The target is the bacterial cobalamin biosynthesis protein CbiX: MDVRRFLKGMDKNQNAAVLIVGHGSTVNPDSSAPTWIHAREIQGRKIFGDVRCAFWKEEPSLRDARFFFDDKTIRKVFVVPNFISEGYFTQAVIPRELELKGPVTTRANGQISNQWATTRL

The starting design is a 79-residue minibinder: MSRPPPTVVENMLVIILLAALSDSEDSKEILRERLEMLREWREQGEGPRVVEAVKSVFGIEVEDLDELIEIVERLIEER

In silico complex, binder last:
Amino acid sequence: MDVRRFLKGMDKNQNAAVLIVGHGSTVNPDSSAPTWIHAREIQGRKIFGDVRCAFWKEEPSLRDARFFFDDKTIRKVFVVPNFISEGYFTQAVIPRELELKGPVTTRANGQISNQWATTRL
Amino acid sequence: MSRPPPTVVENMLVIILLAALSDSEDSKEILRERLEMLREWREQGEGPRVVEAVKSVFGIEVEDLDELIEIVERLIEER
């Protein structure tokens, strides 16, 4: 299978969502623009039920991201960094702000139990 | 844990997708790091689990982990 067929052959996974996380910047508010463009591109391919962004130093914040996926059909959330992140950001900040308990965290968020997954860097 | 949970394998595949759809130089380095992880998993005999994860996340059937590795290698070369 070649790359073009691989990218075009993807099927819908409407019970999964992607949370793209970035550092953000209080000094340069344009620092998050590439992340938003990327999220819109992924959402437009309609692979996942939802694609959202959150940031440490910008709105919407990582703390707020804990509540993004209230849709009862979302059963799995993939937390992914948009770029190569520092070890402190991925190992301390992201887990702390999102209240992750390891690479997979199960939550009862009132209505739906979500599973957050992160990749070790 | 010596063996990653299935959702961690799926998460890595989502990272590959994000990088594949980006033209930034950072995307090339991300793909290289993920390629190294795929090669390690091949050596550890995790190929069937990765193939199942590709089907689970993307609905795509690849023949084996080598096919996925070749796709990622091609993505890097095209950058």

The site spans target helices (V3, F6, L7, I42), strands (K76, F78, V80, V104, A117) and loops (M10, F48, F83). The binder's first helix lies across it, its second meets the F83 loop, and its third and fourth face the target's N-terminal region. All structures and binding effects here are computed, with no experimental measurement behind them.

## Mutant 1

Is E10->I + A19->R + V54->A + E61->A predicted to bind more strongly than the start? No, it appears far weaker, with no reliable pose. Of these binder residues, only E10 has firm contacts to lose: a salt bridge to target K76 and packing against F78. Their removal is a plausible cause, though any of the four substitutions could contribute.

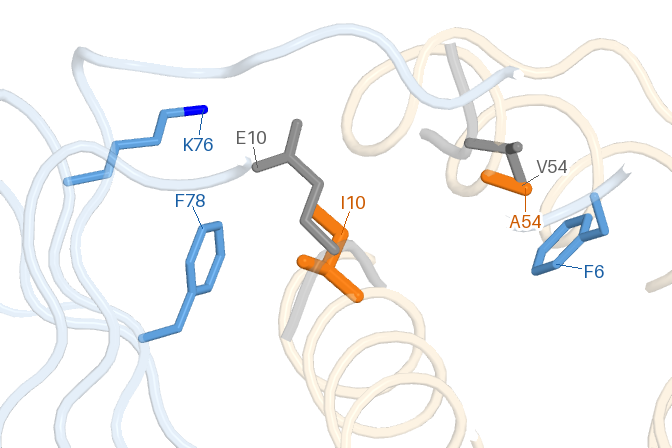
E10->I and V54->A, with old side chains gray, new ones orange, and target F6, K76 and F78 blue. Only one of the repeated predictions is pictured each time, with dashes for its possible hydrogen bonds; a bond that most other predictions lack is treated as absent in the text.

## Mutant 2

Does V14->A weaken the predicted interaction? Yes, it does. In the first helix, valine nestles among target V18, F48, F78 and V80, whereas alanine reaches only F78. A lone methyl probably underfills this hydrophobic patch, and the start remains the running best.

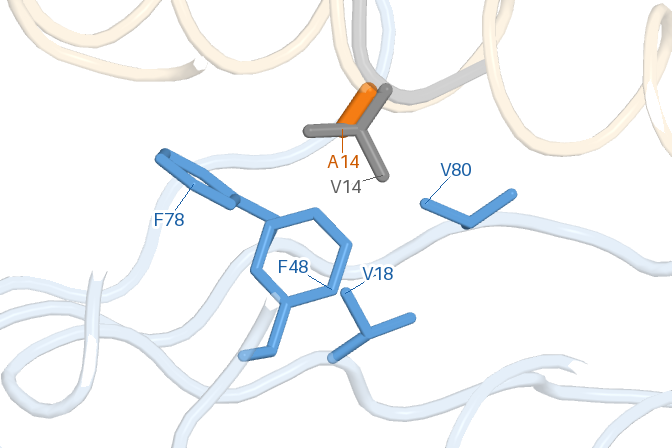
V14->A among target V18, F48, F78 and V80.

## Mutant 3

Is modelled binding impaired by T7->E + E25->P + E29->R + L75->M? Not at all; it's enhanced, and this becomes the running best. Binder position 7 trades target A117 for packing on V104 and a hydrogen bond to Q115. Position 29 leaves target I84 to hydrogen-bond with S85 and the F83 backbone. Methionine 75 touches target F6 as well as V3, while proline 25 has no steady contact. The new hydrogen bonds may help, but no single substitution can take the credit.

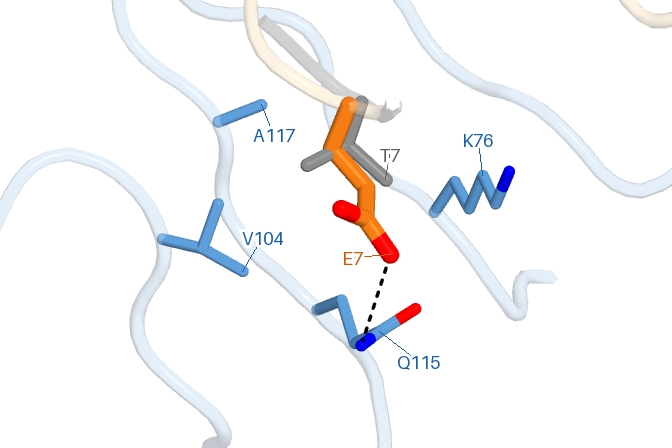
T7->E beside target K76, V104, Q115 and A117.

## Mutant 4

Is S24->Q expected to strengthen binding? No, it appears comparable, so serine stays. Either side chain at this binder loop position rests against target F83, and the longer amide finds no new partner.

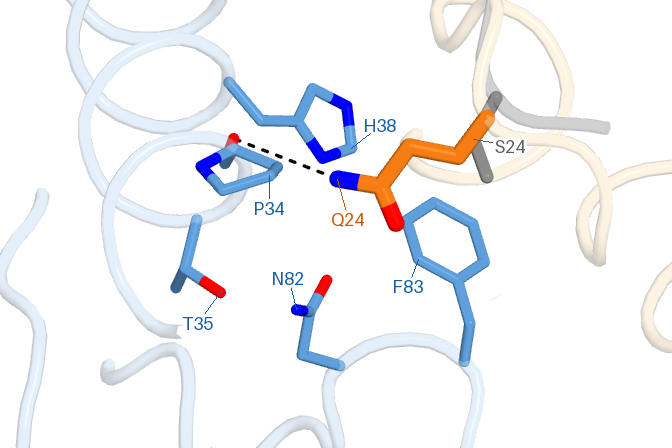
S24->Q near target H38, N82 and F83.

## Mutant 5

Does M75->Q weaken the computed interaction? No, it is essentially unaffected. In the fourth helix, the more polar glutamine keeps target V3 but loses F6. Gains elsewhere, including contacts with target R5, may offset losses such as the hydrogen bond to Q115. Methionine is retained.

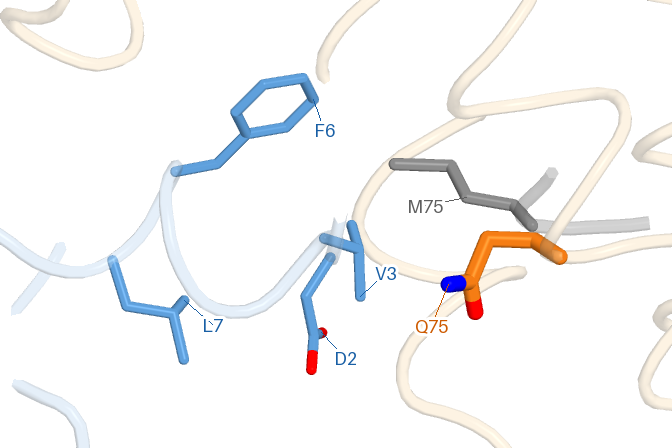
M75->Q beside target V3, F6 and L7.

## Mutant 6

Is predicted binding impaired by E10->Y + N11->W + S56->T + M75->L? Yes, severely, and no dependable pose emerges. Tyrosine cannot form the salt bridge to target K76, and tryptophan replaces a small amide that hydrogen-bonds to the target backbone at V79 and A117. Two bulky rings may fit badly here, though neither is tested alone.

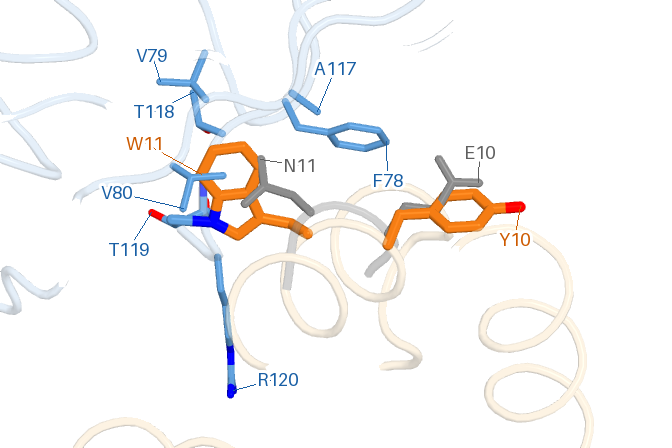
N11->W and E10->Y near target F78, V79 and A117.

## Mutant 7

Is E7->K predicted to bind more strongly? No, it appears much weaker. Lysine keeps the contacts with target V104 and Q115, but now also lies against target K76, and binder V8 loses target R120. Repulsion between the two lysines is a likely explanation, even with the hydrogen bond intact.

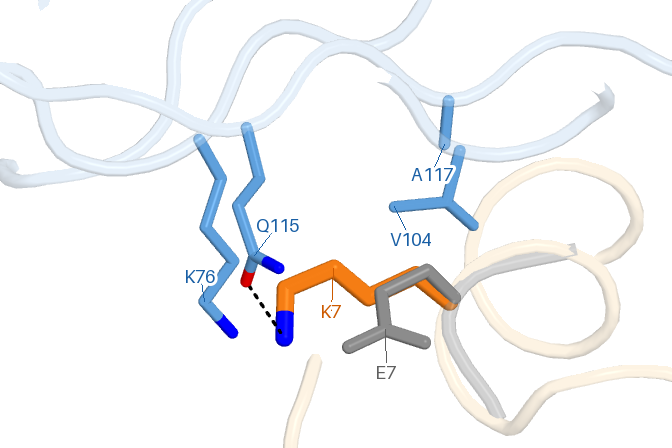
E7->K beside target K76, V104 and Q115.

## Mutant 8

Does L21->M + E33->D + V57->I + I71->M weaken the modelled interaction? Yes, it weakens it. Binder position 21 loses target L7, and the shorter acid at 33 loses its hydrogen bond to target S85. Position 57 exchanges a backbone hydrogen bond to target N13 for packing on F48 and F78, while 71 swaps target V3 for R5. The losses seem to outweigh the gains, but their shares cannot be separated.

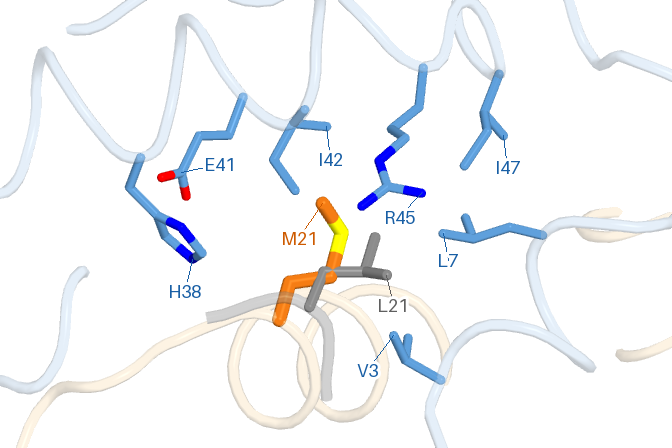
L21->M among target L7, I42 and R45.

## Mutant 9

Is computed binding impaired by L17->V? No, it's enhanced, and valine joins the running best. This smaller first-helix residue keeps target M10 and gives up F48. Binder F58 now packs against target I47 and F48 instead of F6, and binder A20 reaches target L7, although binder V14 loses target V18 and V80. Trimming one side chain may let its neighbors settle better.

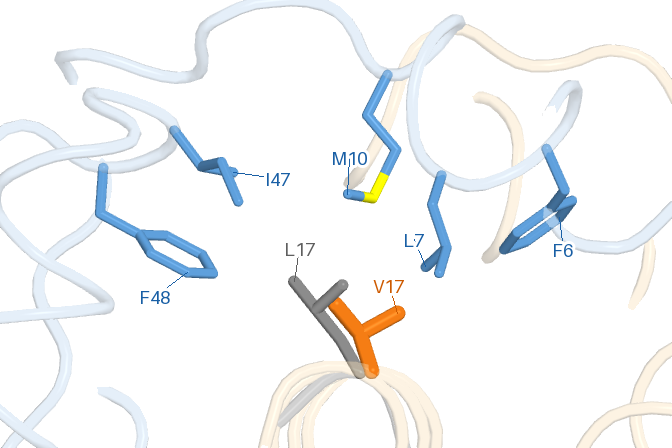
L17->V near target M10, I47 and F48.

## Mutant 10

Is E7->D expected to bind more tightly? No, it appears weaker. Aspartate keeps target V104 and gains a salt bridge to K76, yet loses the hydrogen bond to Q115. Taken with the lysine result, this suggests that position 7 benefits from both negative charge and reach, which glutamate combines.

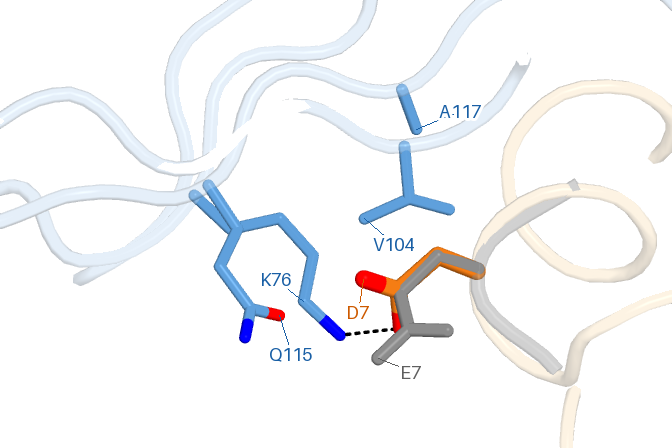
E7->D beside target K76, V104 and Q115.

## Mutant 11

Does S27->A loosen the predicted interaction? Yes, it does. Both residues only graze target F83, so direct contact explains little. Nearby, however, binder D26 loses that ring, and binder R29 and E33 lose their hydrogen bonds to target S85. The serine hydroxyl may help position the second helix.

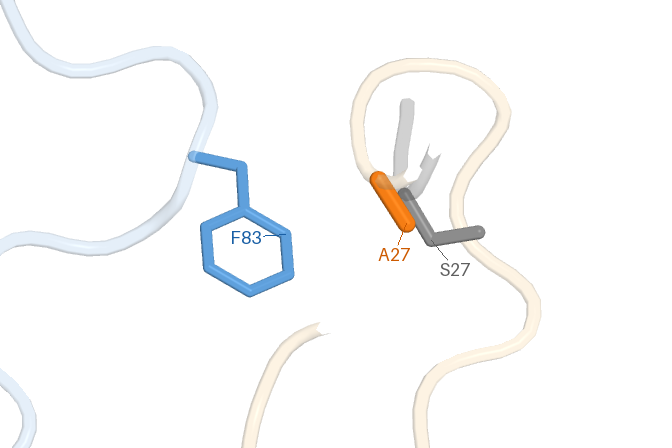
S27->A next to target F83.

## Mutant 12

Is modelled binding impaired by N11->M + I30->W + V57->Q + M75->I? Yes, greatly. Methionine 11 touches more of the target but forfeits the hydrogen bonds to its backbone. Position 30 moves from target F83 to P81 and N82, 57 loses target N13, and 75 loses target F6. With so much disturbed, this mutant alone cannot identify the cause.

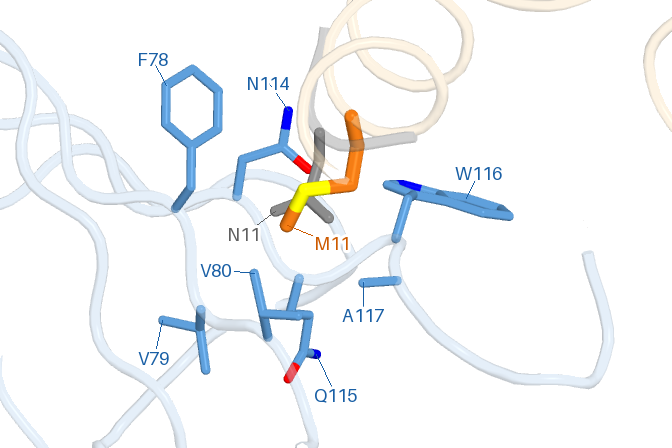
N11->M against target F78, V79, W116 and A117.

## Mutant 13

Is N11->M alone predicted to strengthen binding? No, it appears far weaker, so it could account for much of the previous result. Methionine spreads over target F78 and N114 through A117, but cannot replace asparagine's hydrogen bonds to the V79 and A117 backbone. Binder P5, E7 and V8 also lose contacts. The amide probably holds this end of the helix in register.

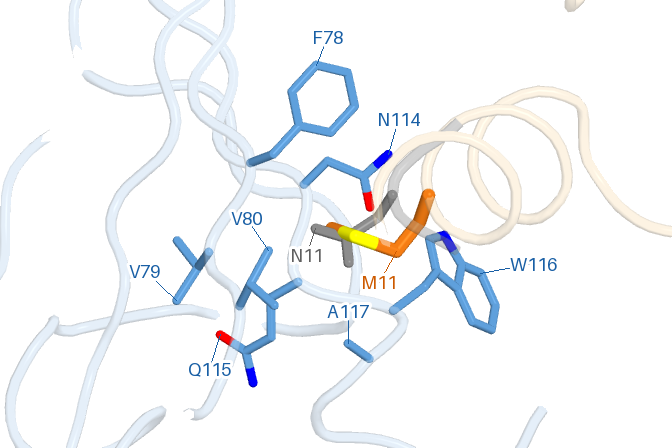
N11->M beside target F78, V79, Q115 and A117.

## Mutant 14

Does E67->G weaken the computed interaction? No, it is about the same. The fourth helix loses a hydrogen bond to the backbone of target M1, while binder V62 gains target F6. A bond to a potentially mobile chain end may be worth little. The running best keeps glutamate.

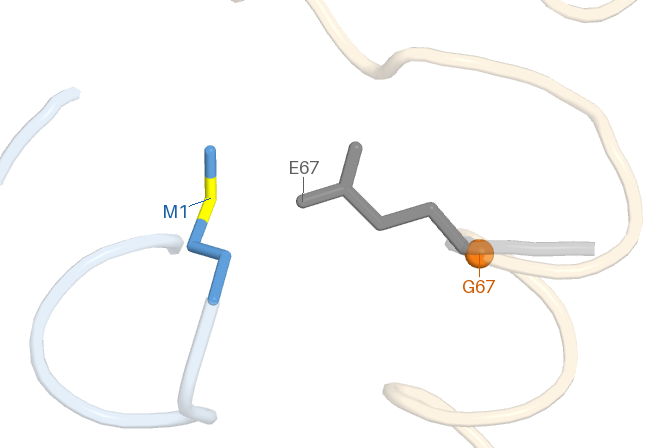
E67->G near target M1.

## Mutant 15

Is predicted binding impaired by E10->D + S27->A + R34->Q + E78->L? Yes, badly. Aspartate 10 still pairs with target K76, alanine 27 packs against target F83, and leucine 78 keeps target V3, but glutamine 34 loses a salt bridge to target E86. Binder P5, E7 and V8 shed contacts, perhaps because the shorter acid tugs the helix. S27->A is already unfavorable alone, so the others' roles remain uncertain.

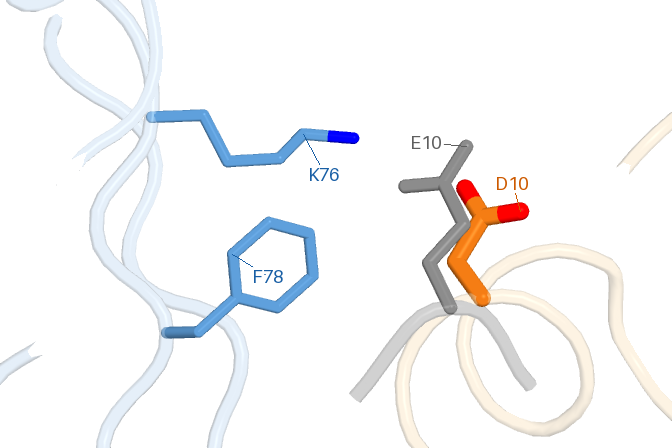
E10->D beside target K76 and F78.

## Mutant 16

Is E10->Q + E33->Q + F58->R + E78->V expected to bind more strongly? No, it appears much weaker. Binder position 10 keeps a hydrogen bond to target K76 in place of the salt bridge, while 33 and 78 lose target S85 and V3, respectively. Arginine 58 leaves target M10, I47 and F48 for K12 and N13. A charged group plausibly suits that hydrophobic patch poorly, though its effect is not isolated.

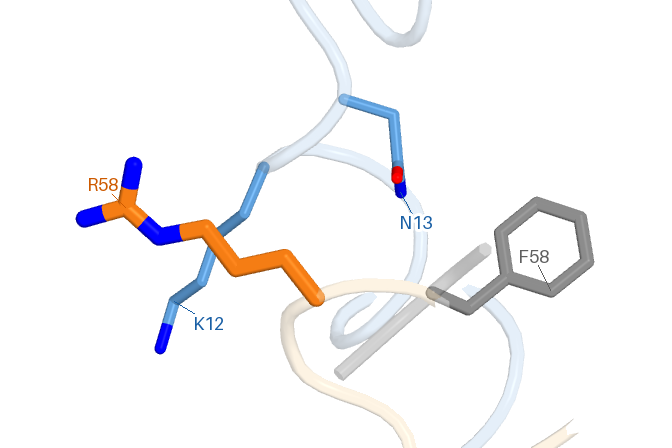
F58->R near target K12 and N13, with the old binder laid onto the new pose.

## Mutant 17

Does E7->K + S22->F + R29->D + V57->R weaken the modelled interaction? Yes, sharply, and the pose shifts. Lysine 7, unfavorable before, loses target V104 here, and arginine 57 brings positive charge close to target K76. Aspartate 29 drops the hydrogen bonds to target F83 and S85. Phenylalanine 22 adds contact with target H38, apparently too little to compensate.

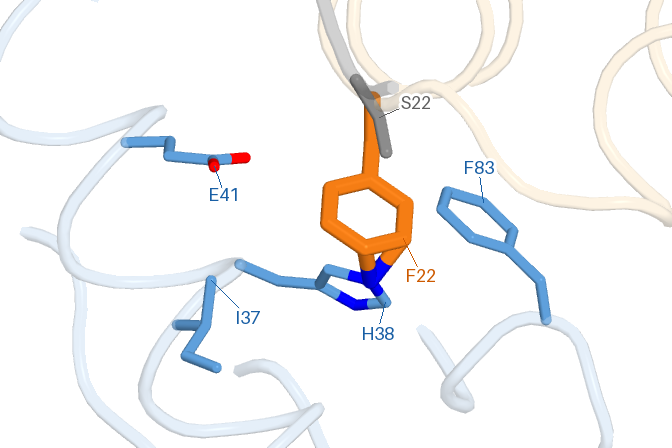
S22->F near target H38 and F83.

## What the target wants

The overall best is mutant 9, carrying T7->E + L17->V + E25->P + E29->R + L75->M, with a confidently modelled interface and better predicted binding than the start: MSRPPPEVVENMLVIIVLAALSDSPDSKRILRERLEMLREWREQGEGPRVVEAVKSVFGIEVEDLDELIEIVERMIEER

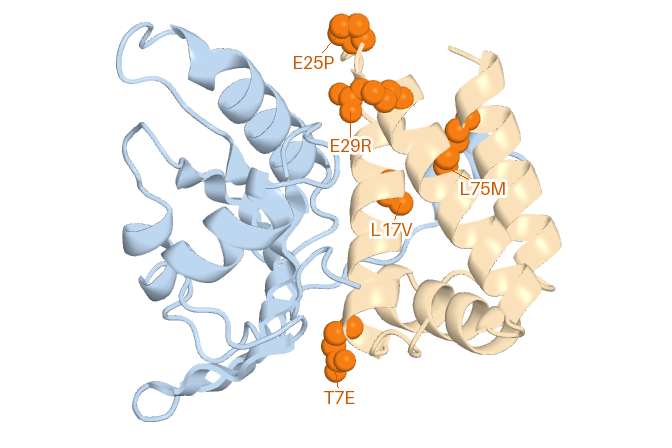
The final complex, with the target pale blue, the binder pale orange and side chains that differ from the start as orange spheres.

The predictions favor a first helix with precise polar anchors: glutamate at 7 reaching target Q115, asparagine at 11 bonding to the target backbone and, on less direct evidence, glutamate at 10 pairing with target K76. Its hydrophobic face needs suitable sizes, with valine preferred over alanine at 14 and over leucine at 17, alongside binder I15, L18 and L21.

Elsewhere they favor serine at 27 and, judging from combined substitutions, long hydrogen-bonding side chains at 29 and 33 facing target S85, plus phenylalanine at 58 against target M10, I47 and F48. Binder positions 24, 67 and 75 tolerate the single substitutions tried. The predictions argue most strongly against placing positive charge beside target K76 or trading the hydrogen bonds of binder N11 for hydrophobic bulk.